Side-chain replacements in a minibinder against acetolactate synthase

The target, from Pontibaca methylaminivorans acetolactate synthase, had the sequence MASGPYAVPSGQPVELHEVLTDDAPGELWLRFRFIAPEMGAADAEDSAADTAFLCKEVALPYMAAYGLDPARIVISFSEIETPFGEPASGIAQLFESFLPQSSDCIWEGL

The starting binder, 64 residues long, had the sequence MKELLKIALFIMKKRGLLKYIESIEVKENKYGYIIFYVYLKDGRRAVITFNEKGVLMNAFLEDN

Predicted structure:
């Protein structure tokens, strides 16, 4: 579970904190939870582009390496570490949902 | 439940989809998750999921 800086399109620092398999919703979601301490200063459009980049460059290789076949990939940013599944009032956070394809991530539009 | 529906509708509003909603179905799974299935007039469906503590877990639009 190596964390490290990623060269995302916006240039903001992001660090992978946690990868979760989550099948409680009734299908398998693979969650990549990143810490992005400067996301409060970043443009929301830039952060969304960063998540698409991370889905393609981090999540797809991870799926291949571990033989995972999730129905969806969720890429999330939080400005600080928070426990998964807990309310995080007052903390900047976002996530985007993607459909994985062999070489791309298709943004699911919400 | 009323509070979660307001959040789900706000998500739809931010995407300009509120006026296209045809119907809404609400389900609870065995883990206490609340799932909103928001059916649109063009046949697409939004799926908005909250966990048992009311935290938004995912939101996505399924193409037909």
């Amino acid at each position: 579970m190596a964390s490290g800086p990623y060269a995302v399109p916006s240039g903001q620092p992001v660090e992978l904190h946690e990868v979760l398999t989550d099948d409680a919703p009734g299908e398998l979601w693979l969650r990549f939870r990143f810490i992005a301490p400067e996301m409060g200063a970043a443009d929301a459009e830039d952060s969304a582009a960063d998540t698409a980049f991370l889905c393609k460059e981090v999540a797809l290789p991870y799926m291949a390496a571990y033989g995972l076949d999730p129905a969806r990939i969720v890429i999330s940013f939080s400005e600080i570490e928070t426990p998964f599944g807990e309310p995080a009032s007052g903390i900047a956070q976002l996530f985007e949902s993607f459909l994985p394809q062999s070489s791309d991530c298709i943004w699911e539009g919400l | 439940m009323k509070e979660l529906l307001k959040i789900a509708l706000f998500i739809m509003k931010k995407r300009g989809l509120l006026k296209y909603i045809e119907s809404i179905e609400v389900k609870e799974n065995k883990y206490g998750y609340i799932i909103f299935y928001v059916y649109l007039k063009d046949g697409r469906r939004a799926v908005i999921t909250f966990n048992e503590k009311g935290v938004l877990m995912n939101a996505f639009l399924e193409d037909n």

The site comprised target strands bearing Trp29, Arg31, Arg72, Phe95 and Ser97, together with residues 23–25, 84–87 and 107–110, mostly in loops. All structures, gains and losses described here were computed rather than measured. Each mutant was made from, and compared with, the best design so far, termed the baseline.

With glutamine in place of the binder's Ile7, the predicted grip was essentially no tighter or looser. Neither residue made lasting contact with the target from this first-helix position, which probably explained the tolerance.

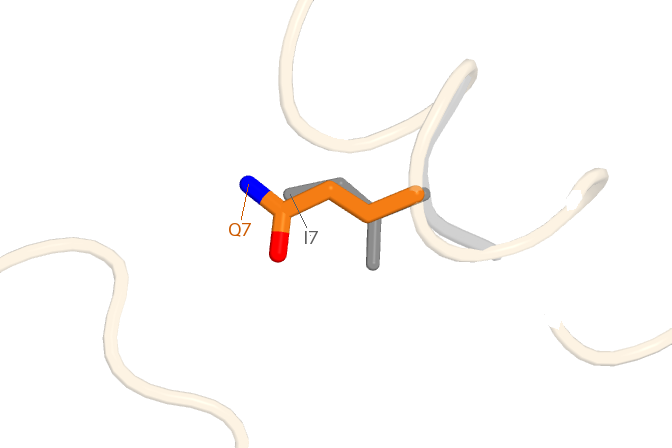
Glutamine in place of Ile7, with no target residue near enough to draw; close-ups show old side chains in gray, new ones in orange and target residues in blue. Throughout, dashed lines are the polar contacts of just the one model drawn; the text goes by what most predictions agree on, which may be fewer bonds.

Serine in place of Thr49 appeared detrimental to predicted binding. Threonine, on the binder's third strand, rested against target Trp29, whereas serine only grazed it. The missing methyl group had presumably supplied useful packing against the indole ring.

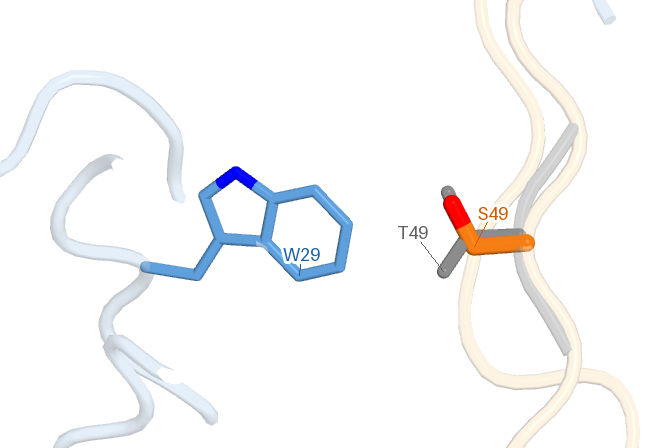
Serine in place of Thr49, with target Trp29.

Phenylalanine in place of Tyr31 was neither a gain nor a loss in modelled binding. Both rings lay against target Ala24 from a binder loop, suggesting that the hydroxyl contributed little. Binder Tyr33 lost contact with target Pro25, as in both preceding mutants, evidently at little cost.

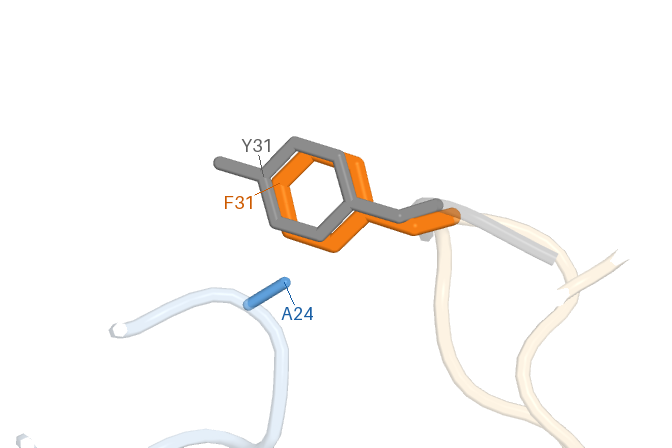
Phenylalanine in place of Tyr31, with target Ala24.

For aspartate in place of Asn58, the computed verdict was a large loss. On the binder's fourth strand, asparagine had contacted target Trp29 and hydrogen-bonded to Ser97. Aspartate kept the former contact and exchanged the latter for a salt bridge to target Arg31, while binder Thr49 came away from Trp29. The ion pair may not have repaid the cost of stripping water from a carboxylate.

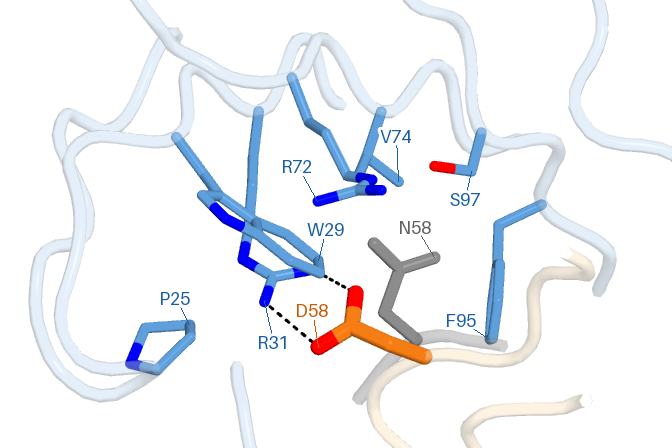
Aspartate in place of Asn58, with target residues including Trp29, Arg31 and Ser97.

Asparagine in place of Leu61 was predicted to reduce binding sharply. This fourth-strand leucine had formed a main-chain hydrogen bond with target Glu108 and leaned against Leu110. The mutant could not be placed reliably on the target, perhaps because a small polar side chain supported the strand poorly.

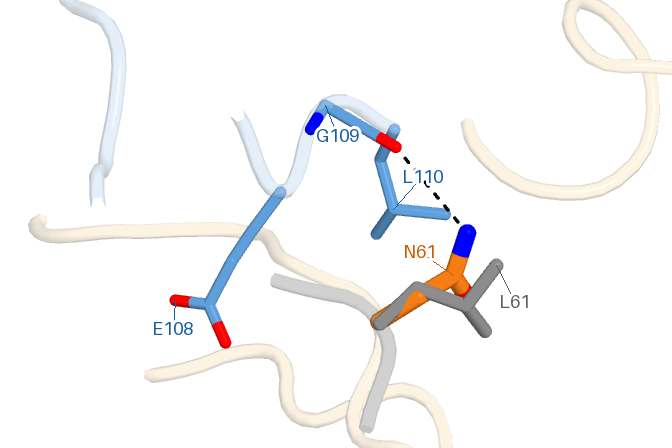
Asparagine in place of Leu61, with target Glu108, Gly109 and Leu110.

With proline in place of Tyr31, lysine in place of Asn58 and leucine in place of Glu62, the predicted grip was far looser. Proline gave up target Ala24, lysine kept Trp29 but not Ser97, and leucine could not sustain glutamate's salt bridge to Arg72. Binder Asn29 and Thr49 also lost their contacts, and a new salt bridge from binder Arg15 to target Glu96 did not rescue the mutant. No single replacement could be blamed.

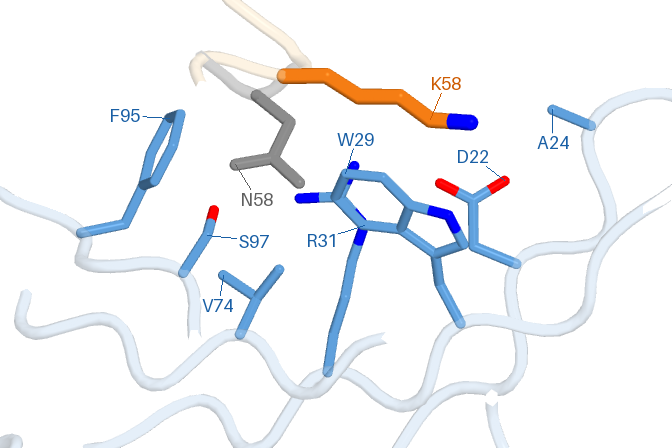
Lysine in place of Asn58, with target residues including Trp29, Arg31 and Ser97.

Arginine in place of Tyr31, leucine in place of Tyr33 and leucine in place of Ile35 together appeared beneficial to predicted binding. The binder's new Arg31 retained contact with target Ala24 and added a salt bridge to Asp23. On the second strand, Leu33 covered target Ala24 and Pro25 as tyrosine had, while Leu35 lost isoleucine's marginal contact with Pro25. Charge pairing with the acidic loop was a plausible explanation, although it was not isolated. All three replacements entered the baseline.

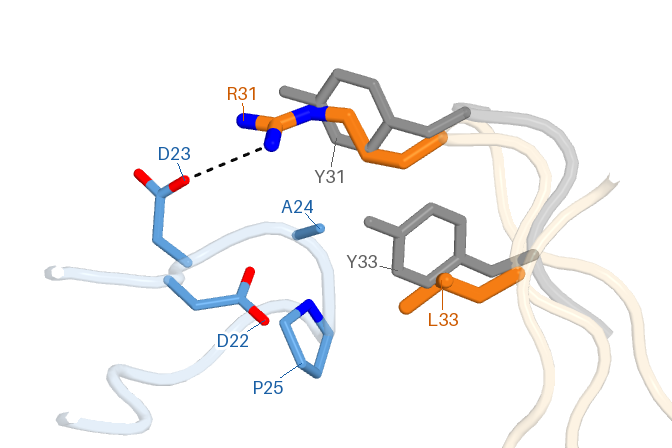
Arginine in place of Tyr31 and leucine in place of Tyr33, with target Asp22, Asp23, Ala24 and Pro25.

In modelled binding, tyrosine in place of Leu61 was a long step backward from this baseline. Leucine had maintained the main-chain bond to target Glu108, but the mutant had no dependable bound arrangement. A bulky ring apparently suited the position no better than a small amide.

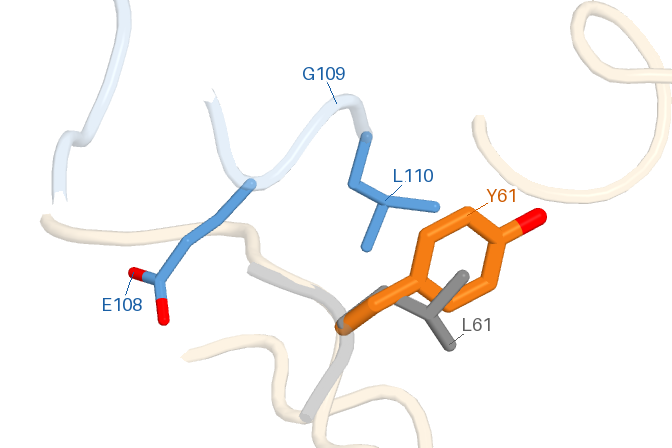
Tyrosine in place of Leu61, with target Glu108, Gly109 and Leu110.

The computed verdict on aspartate in place of Phe60 was a heavy loss. The phenyl ring had reached from the fourth strand to target Trp29, Arg72 and Glu108, and without it the binder's placement became uncertain. A short carboxylate presumably could not cover that broad surface.

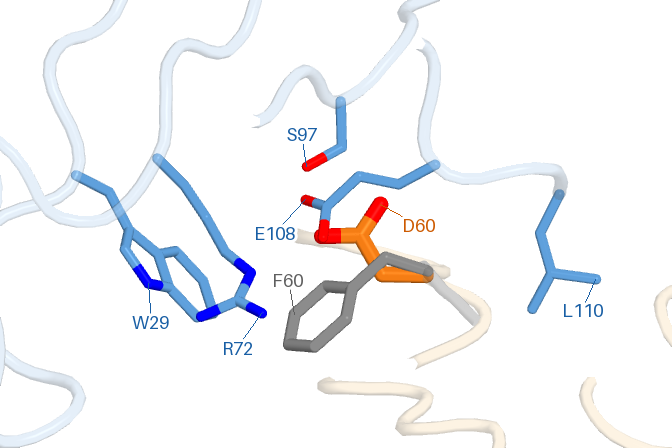
Aspartate in place of Phe60, laid onto the earlier design's pose, with target residues including Trp29, Arg72 and Glu108.

Threonine in place of Glu62 was predicted to enhance binding, and was carried into the baseline. Glutamate had formed a salt bridge with target Arg72, which threonine merely brushed, so the contacts did not explain the gain. Threonine's preference for strands may have helped at this fourth-strand position.

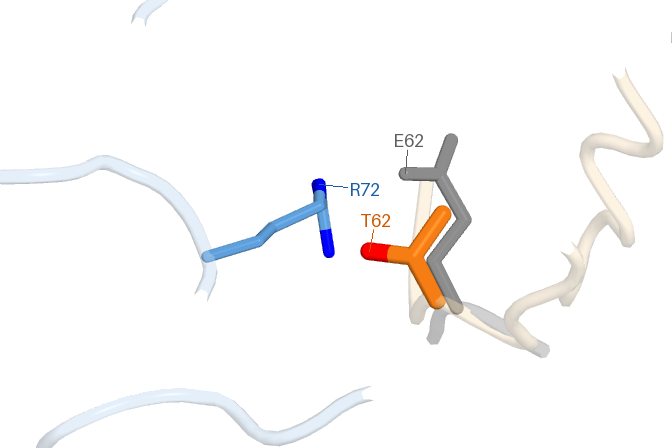
Threonine in place of Glu62, with target Arg72.

With phenylalanine in place of Ile11, the modelled grip was much looser. Both side chains met target Leu110 from the first helix, and binder Ile48 now reached it too. The contacts thus offered no clear cause, although the ring may have fitted less well than isoleucine.

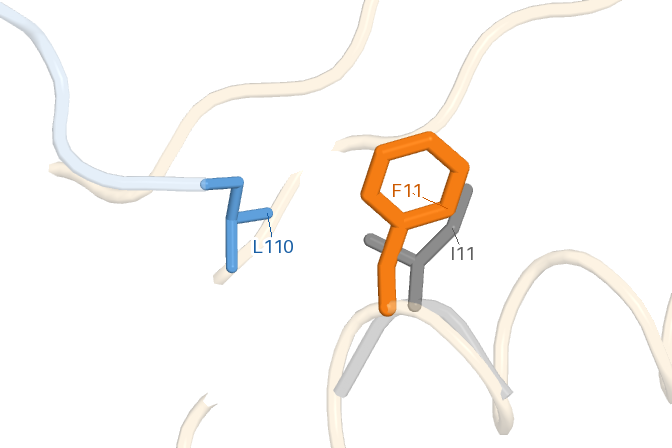
Phenylalanine in place of Ile11, with target Leu110.

Arginine in place of Phe60 appeared highly detrimental to predicted binding. The ring's contacts with target Trp29, Arg72 and Glu108 gave way to an unresolved binding position. Since both charges had now fared badly, loss of the nonpolar ring was the likelier cause.

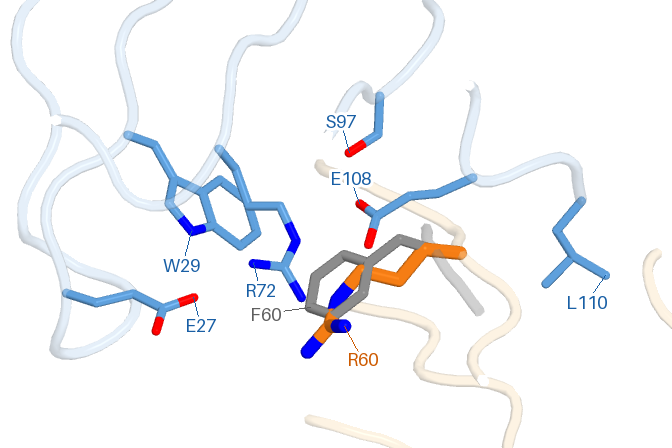
Arginine in place of Phe60, with target residues including Trp29, Arg72 and Glu108.

Arginine in place of Lys53 was a step backward in computed binding. From a binder loop, lysine had both lain along target Glu86 and formed a salt bridge with it. Arginine preserved only the bridge, suggesting that close side-chain fit mattered alongside charge.

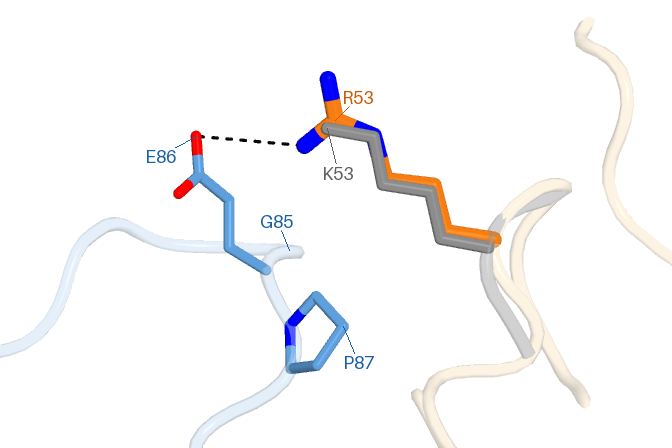
Arginine in place of Lys53, with target Gly85, Glu86 and Pro87.

For serine in place of Ile11, glutamine in place of Leu56 and isoleucine in place of Leu61, the prediction was a large loss. Serine scarcely reached target Leu110, and glutamine set a polar group against Phe95 where the loop leucine had been. Isoleucine kept the bond to target Glu108 and added contacts with Gly109 and Leu110, but binder Leu33 lost target Ala24 and Thr49 lost Trp29. Weaker hydrophobic packing was a possible cause, though the replacements could not be separated.

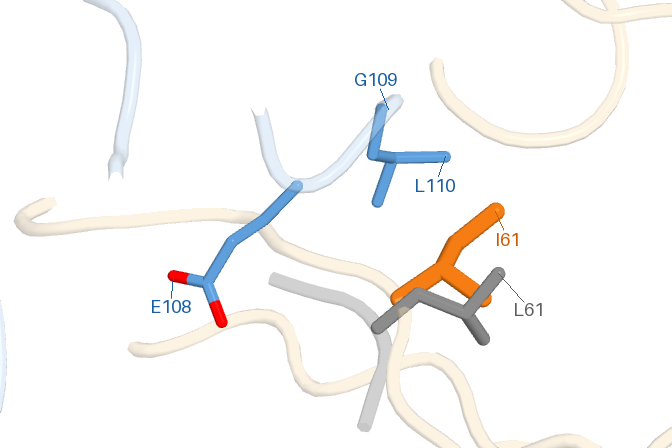
Isoleucine in place of Leu61, with target Glu108, Gly109 and Leu110.

Phenylalanine in place of Leu61 was predicted to reduce binding greatly. It retained the main-chain bond to target Glu108 and added packing against Glu108 and Leu110, so the contacts did not account for the loss. With the asparagine and tyrosine mutants, this suggested a need for leucine's particular size and shape.

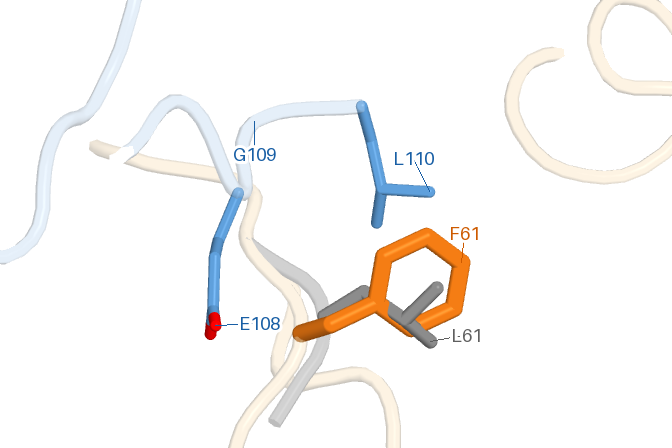
Phenylalanine in place of Leu61, with target Glu108, Gly109 and Leu110.

With aspartate in place of Asn29, glutamine in place of Arg31 and glutamate in place of Phe60, the binder's predicted grip was far looser. No trustworthy complex emerged. The original residues had supplied, respectively, a hydrogen bond to the target Ala24 backbone, the salt bridge to Asp23 and the ring against Trp29. Earlier results suggested that losing Phe60 could have sufficed, but the other replacements may have contributed.

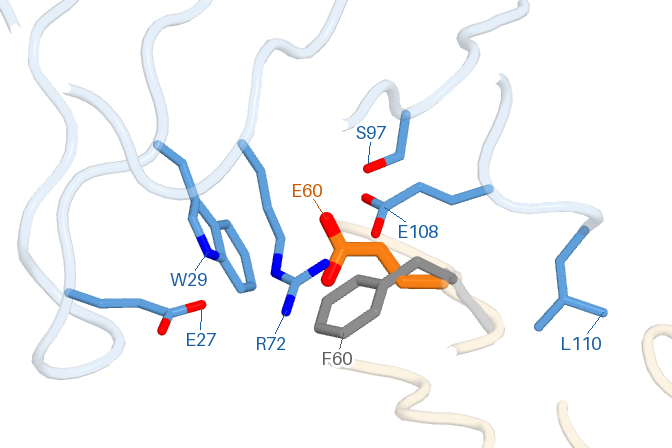
Glutamate in place of Phe60, laid onto the earlier design's pose, with target residues including Trp29, Arg72 and Glu108.

Aspartate in place of Asn58, now on the current baseline, again appeared strongly detrimental to predicted binding. The salt bridge to target Arg31 recurred, but binder Met57 lost its backbone hydrogen bond to that arginine and Thr49 again left Trp29. This baseline already lacked the bond to target Ser97, so the charge and the disturbance of neighbouring contacts seemed the better explanation.

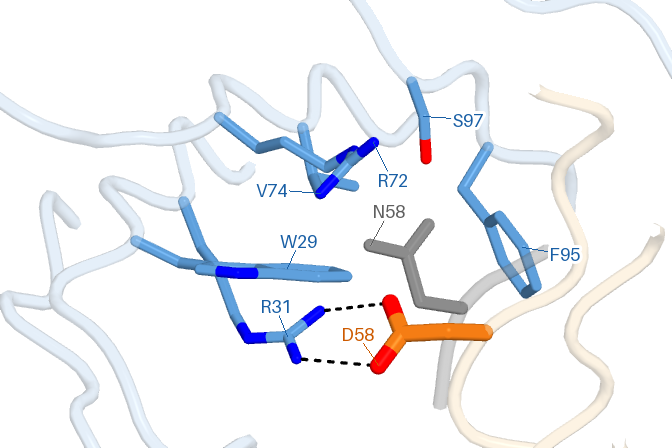
Aspartate in place of Asn58, with target residues including Trp29, Arg31 and Ser97.

The best design carried Arg31, Leu33, Leu35 and Thr62. It was predicted to bind far better than the starting binder, with a confidently modelled interface, and had the sequence MKELLKIALFIMKKRGLLKYIESIEVKENKRGLILFYVYLKDGRRAVITFNEKGVLMNAFLTDN

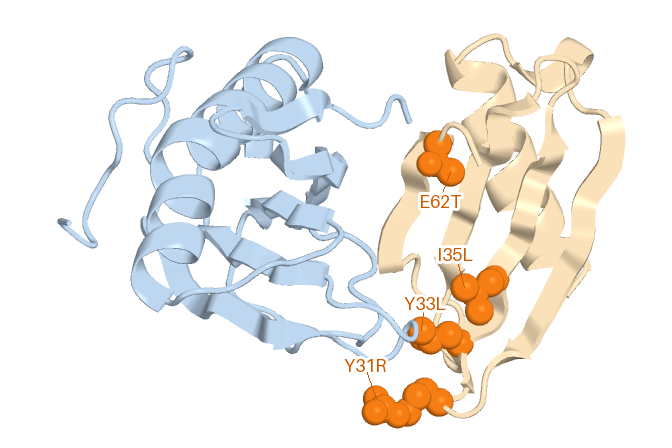
The final complex, with the target in pale blue, the binder in pale orange and side chains differing from the start as orange spheres.

The predictions favored an interface built around the binder's fourth strand, with an aromatic ring at position 60 spanning target Trp29, Arg72 and Glu108, leucine at 61 bonded through its backbone to Glu108, and neutral asparagine at 58. Around these, they favored Thr49 against target Trp29, aliphatic Ile11 against Leu110, Lys53 along Glu86, and threonine over glutamate at 62. Binder Arg31, Leu33 and Leu35 were favored as a set, the first two facing the target's Asp23–Pro25 loop. The changes they argued against were charge at binder position 60, aspartate at 58, rings at 11 or 61, asparagine at 61, serine at 49 and arginine at 53, even where these brought added contacts or a new salt bridge.